Q: The target is a dinitrogenase iron-molybdenum cofactor biosynthesis domain-containing protein from Methylotuvimicrobium alcaliphilum: MTMKIAVASQNRKEVTGHTGRCRKFWIYRVEHESVTGKEILELTKEQSFHETSRLEPTPLDDINVLICGGIGDGLARRLAEKNIKVLVTKMIEPDLAIEAFLKGTLKTEPIEHHEHKH

The starting design is an 86-residue minibinder: GEEEGEELYSEEEVIRRLSRLDAQAARQLRRMVREARGSPLARRFFRVARRFLRRLERGGLTSDEYDAWMFTLLEMLNEILEAAEQ

In silico complex, binder last:
């Protein structure tokens, strides 16, 4: 079984929150529960989820799973409509998040109603 | 934004407040303090961060507005840290 897993990682070093504005994603190819490839995918600003509608094709449309540090309800629903599973984690390092996912030990956070009025 | 009423936000206070708001900001700020404090890029970062904190104290930010501010600050921290690696 071949699977593609994206990890939002704007600085290429850490799992990123603010997924709608994120433009850099590590793409992991997985076969037989082993990583067989890892590449960086970079979107232009205009290709970001924040700048595109749910009807527009994106370069991420063929992934099976998105791992991120945070995501809004609307974007999570948009991705679910494309059959992309969204997992929110507090894990910092993309490679470790992928390892935990493949082992079935990735701890995830709920997708929360997102309001930062203070 | 860089007017006299802003000394309330010392660099230490900006670091403390942003670190409570966002875990990635906390990590990147610790590295910036260690590796790049005092640079022109860091000074610009603190000016923008003070404006964010003042806006946040006034209240009424939507989540999209908050995300825009925080993403901008994280990108500035990334730029600072990349410059320090060169």
């Amino acid at each position: 079984m071949t699977m593609k897993i994206a990890v939002a990682s704007q600085n290429r070093k850490e799992v990123t929150g603010h997924t709608g504005r994120c433009r850099k994603f590590w793409i992991y190819r997985v076969e037989h529960e082993s990583v067989t490839g890892k590449e960086i995918l970079e979107l232009t600003k205009e290709q970001s989820f924040h700048e595109t509608s749910r009807l527009e094709p994106t370069p991420l449309d063929d992934i099976n799973v998105l791992i991120c540090g945070g995501i809004g309800d609307g974007l999570a629903r948009r991705l679910a409509e494309k059959n992309i599973k969204v997992l929110v984690t507090k894990m910092i390092e993309p490679d470790l998040a992928i390892e935990a996912f493949l082992k079935g030990t990735l701890k995830t956070e709920p997708i929360e109603h997102h309001e930062h009025k203070h | 934004g860089e007017e006299e009423g802003e000394e309330l936000y010392s660099e230490e206070e900006v670091i403390r407040r942003l670190s409570r708001l966002d875990a990635q900001a906390a990590r990147q700020l610790r590295r910036m303090v260690r590796e790049a404090r005092g640079s022109p890029l860091a000074r610009r970062f603190f000016r923008v961060a003070r404006r964010f904190l003042r806006r946040l104290e006034r209240g009424g930010l939507t989540s999209d507005e908050y995300d825009a501010w925080m993403f901008t600050l994280l990108e500035m921290l990334n730029e600072i840290l990349e410059a320090a690696e060169q």

Where do they meet?

A: Mainly binder helices 2 and 4 face the target's loop from Gln10 to His18 and its helical Arg21 and His50. All structures and binding outcomes here are computed, not measured. Residues are the binder's unless assigned to the target, and each trial modifies the reference, the best design so far.

Q: What does p.Leu21Ile/p.Ala23Asp/p.Met32Phe do?

A: It is expected to enhance affinity and becomes the reference. In helix 2, Asp23 forms a salt bridge with target Lys90, where alanine had no lasting contact. Positions 21 and 32 stay off the target. The charge pair plausibly helps, but the pose also shifts and no replacement is isolated.

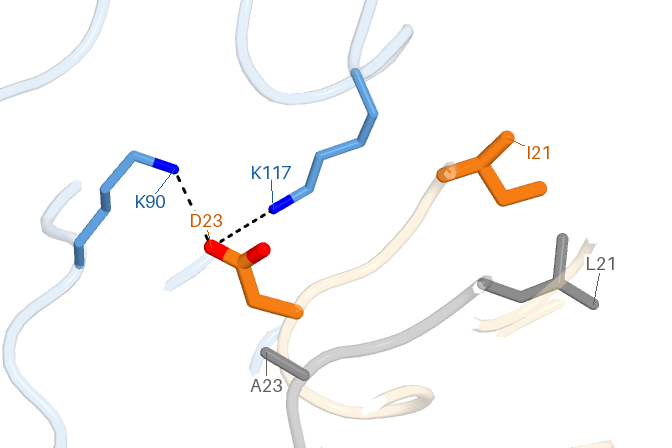
Replacements p.Ala23Asp/p.Leu21Ile, old side chains gray and new orange, with target Lys90 and Lys117 in blue. Here and below, any dashes link polar atoms that lie close in one sampled model; the text counts only contacts that most of the models share.

Q: And p.Asp23Pro/p.Ser63Asp/p.Ala68Asp?

A: Reduced affinity is expected. Proline gives up the bridge to target Lys90. In helix 4, position 63 switches its hydrogen bonding from target Asp73 to target His116, and Asp68 pairs with target Arg21 as the pose moves. These gains apparently fail to offset the losses.

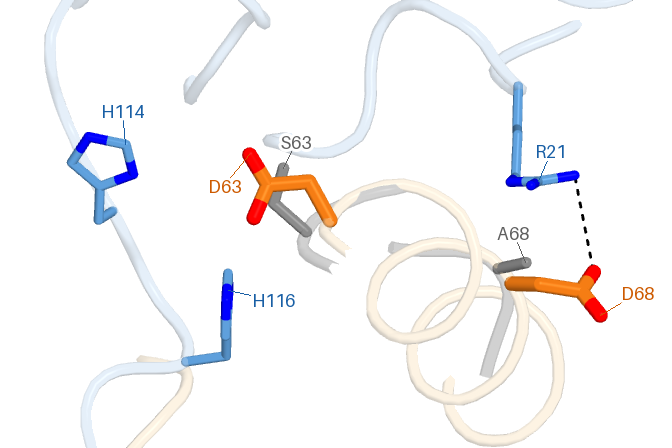
Replacements p.Ser63Asp/p.Ala68Asp with target Arg21 and His116, the old binder overlaid on the new pose.

Q: How about p.Ile21Tyr/p.Asp23Ser/p.Met70Ser?

A: This is expected to reduce affinity greatly. Neutral Ser23 loses target Lys90, and Ser70 only grazes target His18, against which the longer methionine rested. Tyr21 finds no partner. Losing both charge pairing and packing may explain the drop.

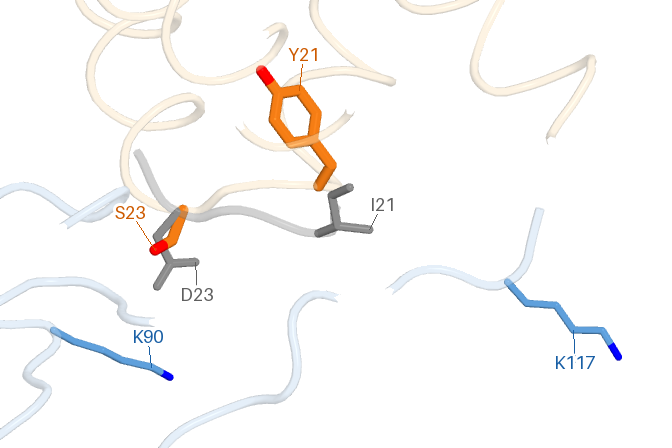
Replacements p.Asp23Ser/p.Ile21Tyr with target Lys90 and Lys117.

Q: What comes of p.Asp67Gly/p.Phe71Ile/p.Glu75Asn?

A: A large reduction in affinity is expected, and no reliable pose emerges. Asp67 hydrogen-bonded to the target backbone at Thr19 and Gly20, Phe71 lay against the target's Gln10, His18, Arg21 and neighbors, and Glu75 met target Gln10. Smaller side chains probably leave this patch uncovered, and glycine may loosen helix 4.

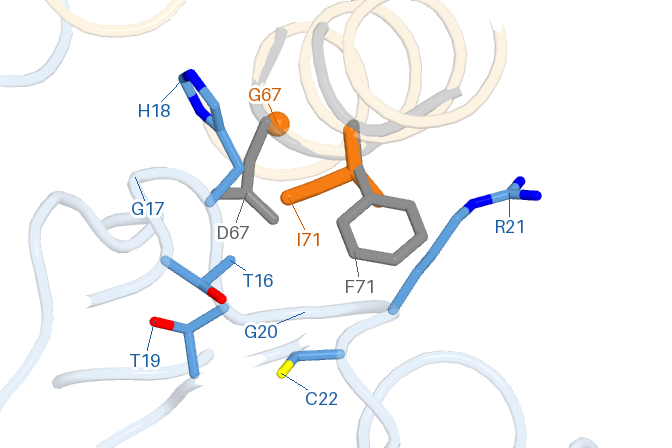
Replacements p.Phe71Ile/p.Asp67Gly on the reference pose, with target Thr16 through Cys22.

Q: And p.Arg20Lys/p.Asp67Glu/p.Leu74Ala?

A: The trio is expected to reduce affinity. The longer Glu67 trades aspartate's bonds to the target backbone for a hydrogen bond to target His18. Meanwhile Ala74 loses leucine's light touch on that histidine, and Asp22 lets go of it in the shifted pose, which may be the cost. Position 20 remains unengaged.

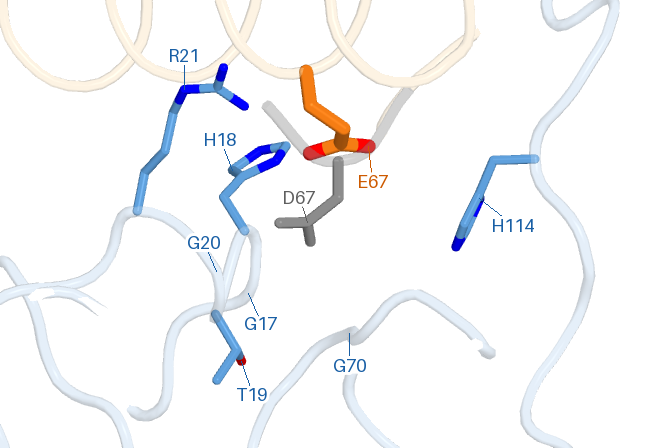
Replacement p.Asp67Glu with target His18, Thr19 and Gly20.

Q: What about p.Asp64Glu/p.Ala68Pro/p.Met70Tyr?

A: Sharply reduced affinity is expected, with the binder's placement uncertain. Asp64 bonded to the target backbone at Gly74 and Leu75, Ala68 sat against target Arg21, and Met70 against target His18. Proline, lacking a backbone NH, could disrupt helix 4, and the larger side chains may fit poorly.

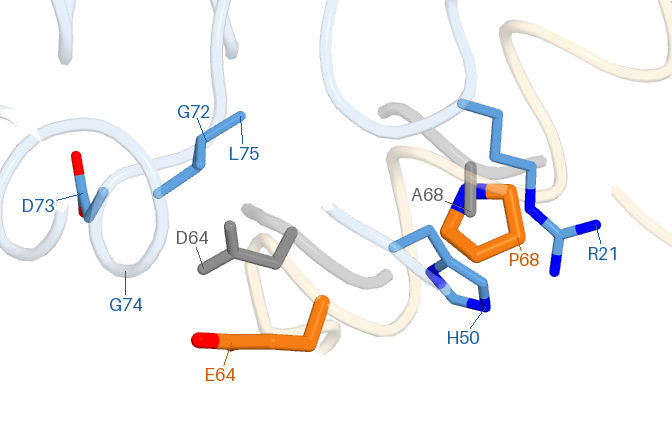
Replacements p.Asp64Glu/p.Ala68Pro on the reference pose, with target Arg21, Gly74 and Leu75.

Q: How does p.Glu57Ala/p.Ser63Pro/p.Ala68Asp fare?

A: It is expected to reduce affinity substantially. Pro63 exchanges serine's hydrogen bonds to target Asp73 for packing against the target's Glu115 and His116. Asp68 again bridges to target Arg21, and position 57 stays clear. The pose shifts, but the contacts don't explain so large a loss.

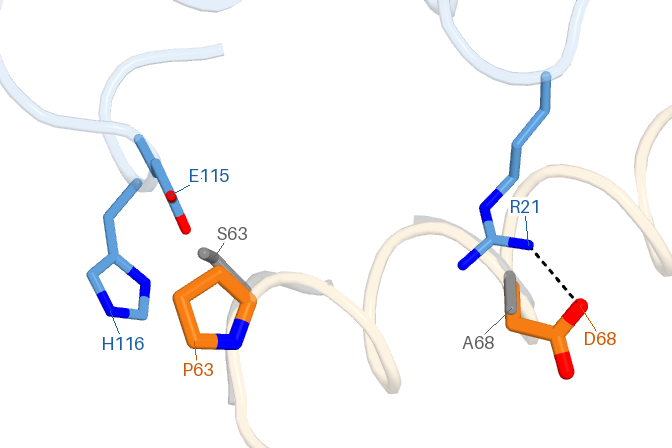
Replacements p.Ser63Pro/p.Ala68Asp with target Arg21, Glu115 and His116, the old binder overlaid on the new pose.

Q: And p.Asp64Leu/p.Tyr66Leu/p.Asp67Ser?

A: Expected affinity is much reduced, and the complex has no dependable arrangement. Both aspartates hydrogen-bonded to the target backbone, while Tyr66 only brushed the target. Leucine's side chain cannot make such bonds, and serine may be too short.

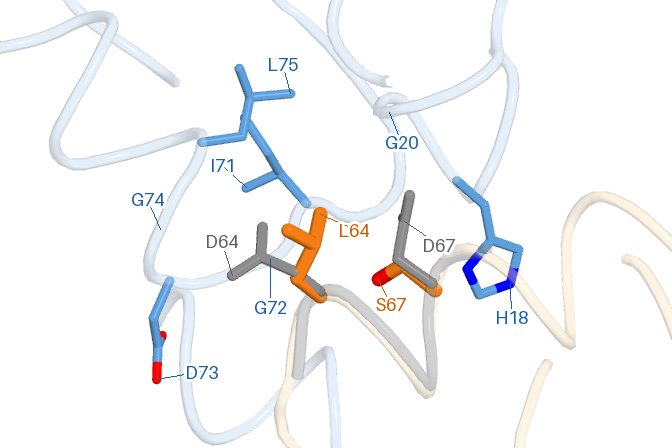
Replacements p.Asp64Leu/p.Asp67Ser on the reference pose, with target His18, Gly20, Gly74 and Leu75.

Q: What does p.Gln28Asn/p.Ser63Asp/p.Asp67Glu give?

A: Enhanced affinity is expected, so all three join the reference. Asp63 leaves target Asp73 to hydrogen-bond with target His116 through side chain and backbone. Glu67 bonds to target His18, and Asn28 grazes target Glu14. In the shifted pose, Gln24 regains target Glu14, and Asp64 the target's Arg21 and His50. Asp63 and Glu67 each appeared in a losing trial, so their value may depend on the accompanying replacements.

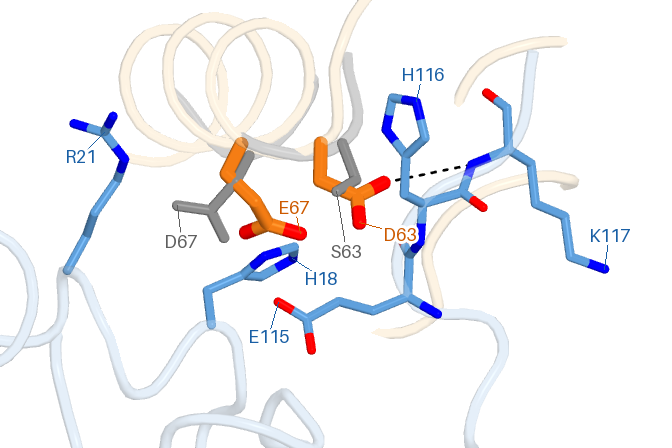
Replacements p.Asp67Glu/p.Ser63Asp with target His18, Arg21 and His116, the old binder overlaid on the new pose.

Q: How about p.Thr62Leu/p.Asp63Ser/p.Ala68Trp?

A: That is expected to reduce affinity greatly. Ser63 drops the hydrogen bonds to target His116, and Leu62, in the preceding loop, loses threonine's faint contact there. Trp68 lies more fully against target Arg21 than alanine did, seemingly without compensating.

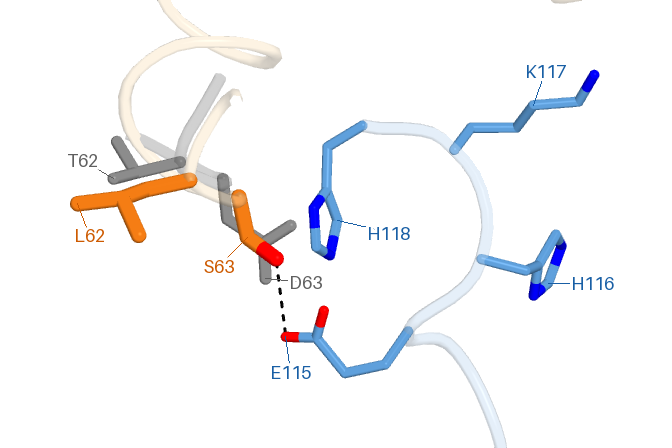
Replacements p.Asp63Ser/p.Thr62Leu with target Glu115 through His118.

Q: And p.Asp22Asn/p.Glu67Leu/p.Leu74His?

A: The expectation is far lower affinity, without a trustworthy pose. All three original residues met target His18: loop residue Asp22 and Glu67 by hydrogen bonds, Leu74 by packing. Removing the acids and making the leucine site polar probably spoils that histidine's surroundings.

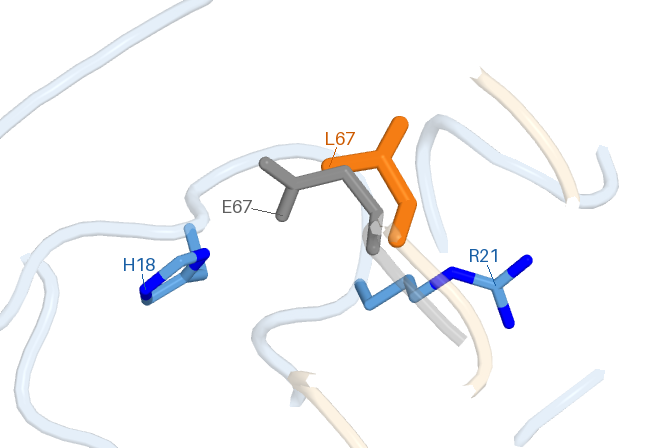
Replacement p.Glu67Leu on the reference pose, with target His18 and Arg21.

Q: What about p.Asp64Gly/p.Met70Leu/p.Phe71Tyr?

A: Together they are expected to reduce affinity steeply, leaving the pose unresolved. Glycine removes the carboxylate that held the target's Arg21 and His50. Branched leucine may fit target His18 less well than methionine, and tyrosine adds a hydroxyl to the ring beside the target's Gln10 and Arg21. Any could be responsible.

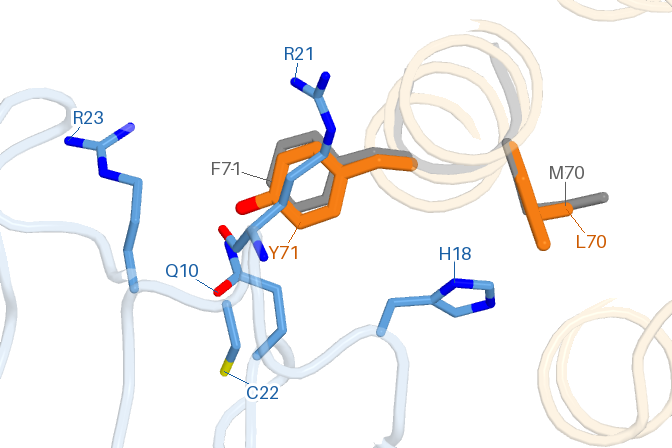
Replacements p.Phe71Tyr/p.Met70Leu on the reference pose, with target Gln10, His18 and Arg21.

Q: And p.Asp22Ser/p.Arg27Asn/p.Asn78Leu?

A: Greatly reduced affinity is expected, with no clear placement. From helix 2, Arg27 formed a salt bridge with target Glu14, bonded to the backbone of target Val15 and leaned on target Ile92. Short, neutral asparagine is unlikely to do all that. Ser22 may also miss target His18, whereas Asn78 had only marginal contacts to lose.

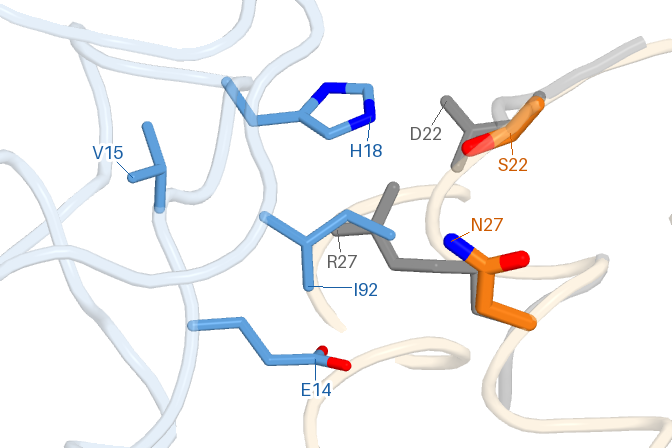
Replacements p.Arg27Asn/p.Asp22Ser on the reference pose, with target Glu14, Val15, His18 and Ile92.

Q: How does p.Arg31Gln/p.Asp64Glu/p.Glu82Ser compare?

A: It is expected to reduce affinity. Gln31 removes a positive charge near target Lys13, Glu64 keeps aspartate's bonds to the target's Arg21 and His50 while adding packing against the histidine, and position 82 has no stable partner either way. These contacts leave the decline unexplained.

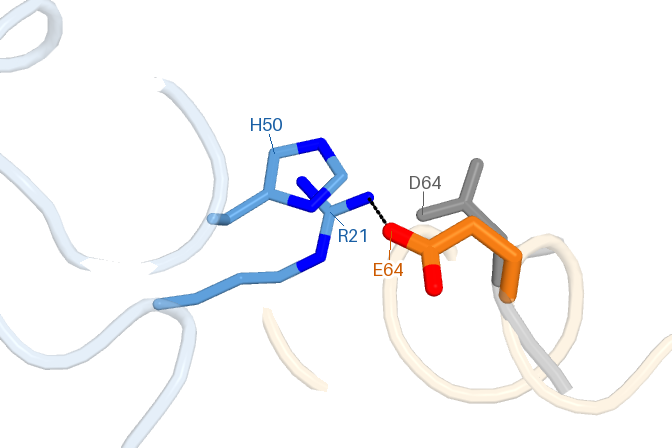
Replacement p.Asp64Glu with target Arg21 and His50.

Q: What comes of p.Gln24Ile/p.Arg27Trp/p.Phe71Ile?

A: A major reduction in affinity is expected, and the pose is doubtful. Gln24 and Arg27 both engaged target Glu14, whose charge hydrophobic replacements probably serve poorly. Ile71 also lacks the flat ring that rested against the target's Gln10 and Arg21.

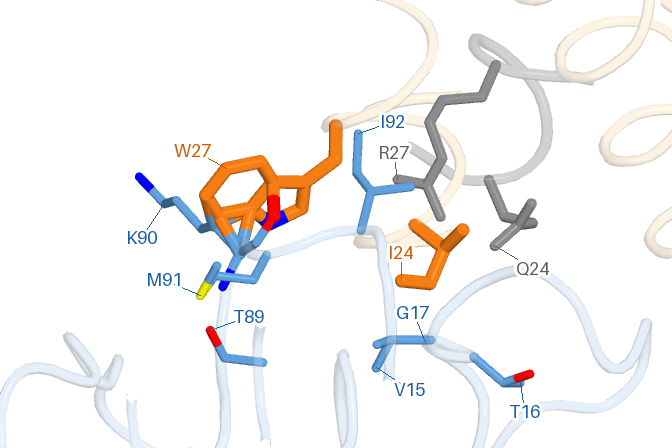
Replacements p.Gln24Ile/p.Arg27Trp with target Val15, Lys90 and Ile92.

Q: And p.Gly60Tyr/p.Asp64Gln/p.Leu74Gln?

A: This trial is expected to reduce affinity heavily and yields no convincing complex. Gln64 lacks the charge that paired with target Arg21, and Gln74 puts an amide where leucine met target His18. Gly60 scarcely reached target His118, but tyrosine might strain the binder's loop.

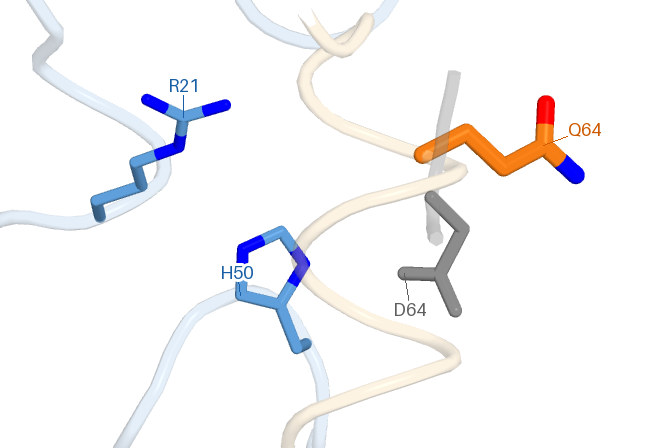
Replacement p.Asp64Gln with target Arg21 and His50.

Q: What about p.Arg27Gly/p.Leu74Ala/p.Glu75Asp?

A: Expected affinity is strongly reduced, with no settled pose. Each side chain shrinks, presumably withdrawing position 27 from the target's Glu14, Val15 and Ile92, position 74 from target His18, and position 75 from its hydrogen bond with target Gln10.

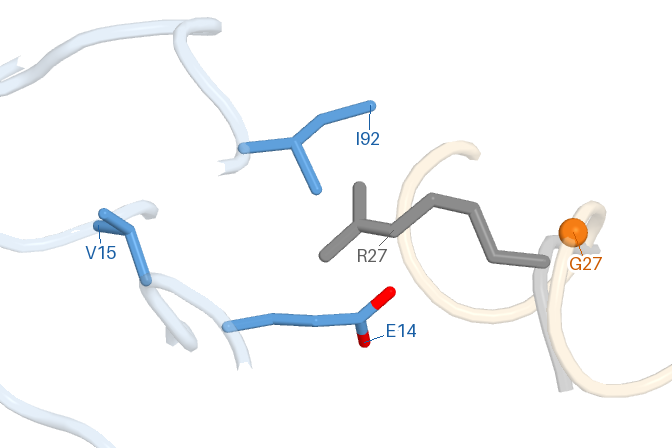
Replacement p.Arg27Gly on the reference pose, with target Glu14, Val15 and Ile92.

Q: Which design is best overall?

A: The one combining p.Leu21Ile/p.Ala23Asp/p.Met32Phe with p.Gln28Asn/p.Ser63Asp/p.Asp67Glu, which together are expected to enhance affinity greatly over the start: GEEEGEELYSEEEVIRRLSRIDDQAARNLRRFVREARGSPLARRFFRVARRFLRRLERGGLTDDEYEAWMFTLLEMLNEILEAAEQ

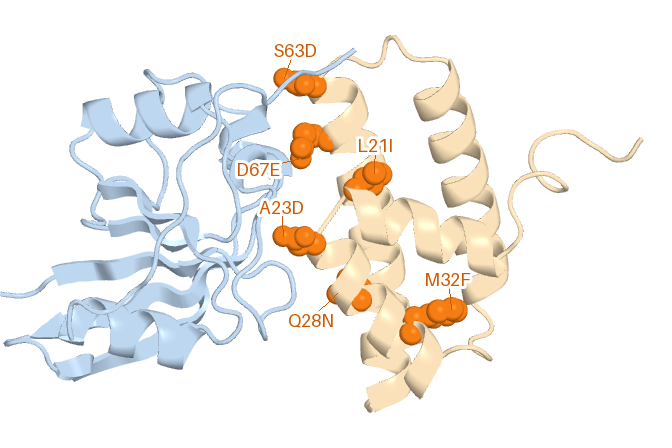
The final complex, target pale blue and binder pale orange, with side chains that differ from the start as orange spheres.

Q: What does this target want from a binder?

A: The predictions favor acids facing its basic residues and histidines: Asp23 for target Lys90, Asp63 for target His116, Asp64 for the target's Arg21 and His50, and Asp22 and Glu67 for target His18. They favor Arg27 and polar Gln24 at target Glu14, hydrophobic Met70 and Leu74 against target His18, and aromatic Phe71 with Glu75 beside target Gln10.

They disfavor neutralizing those acids, replacing Arg27, shrinking the packing residues, or putting glycine or proline in helix 4. Position 68 fares best as alanine, even against a replacement that adds a salt bridge. Because replacements always come in groups, each single-position preference remains an inference.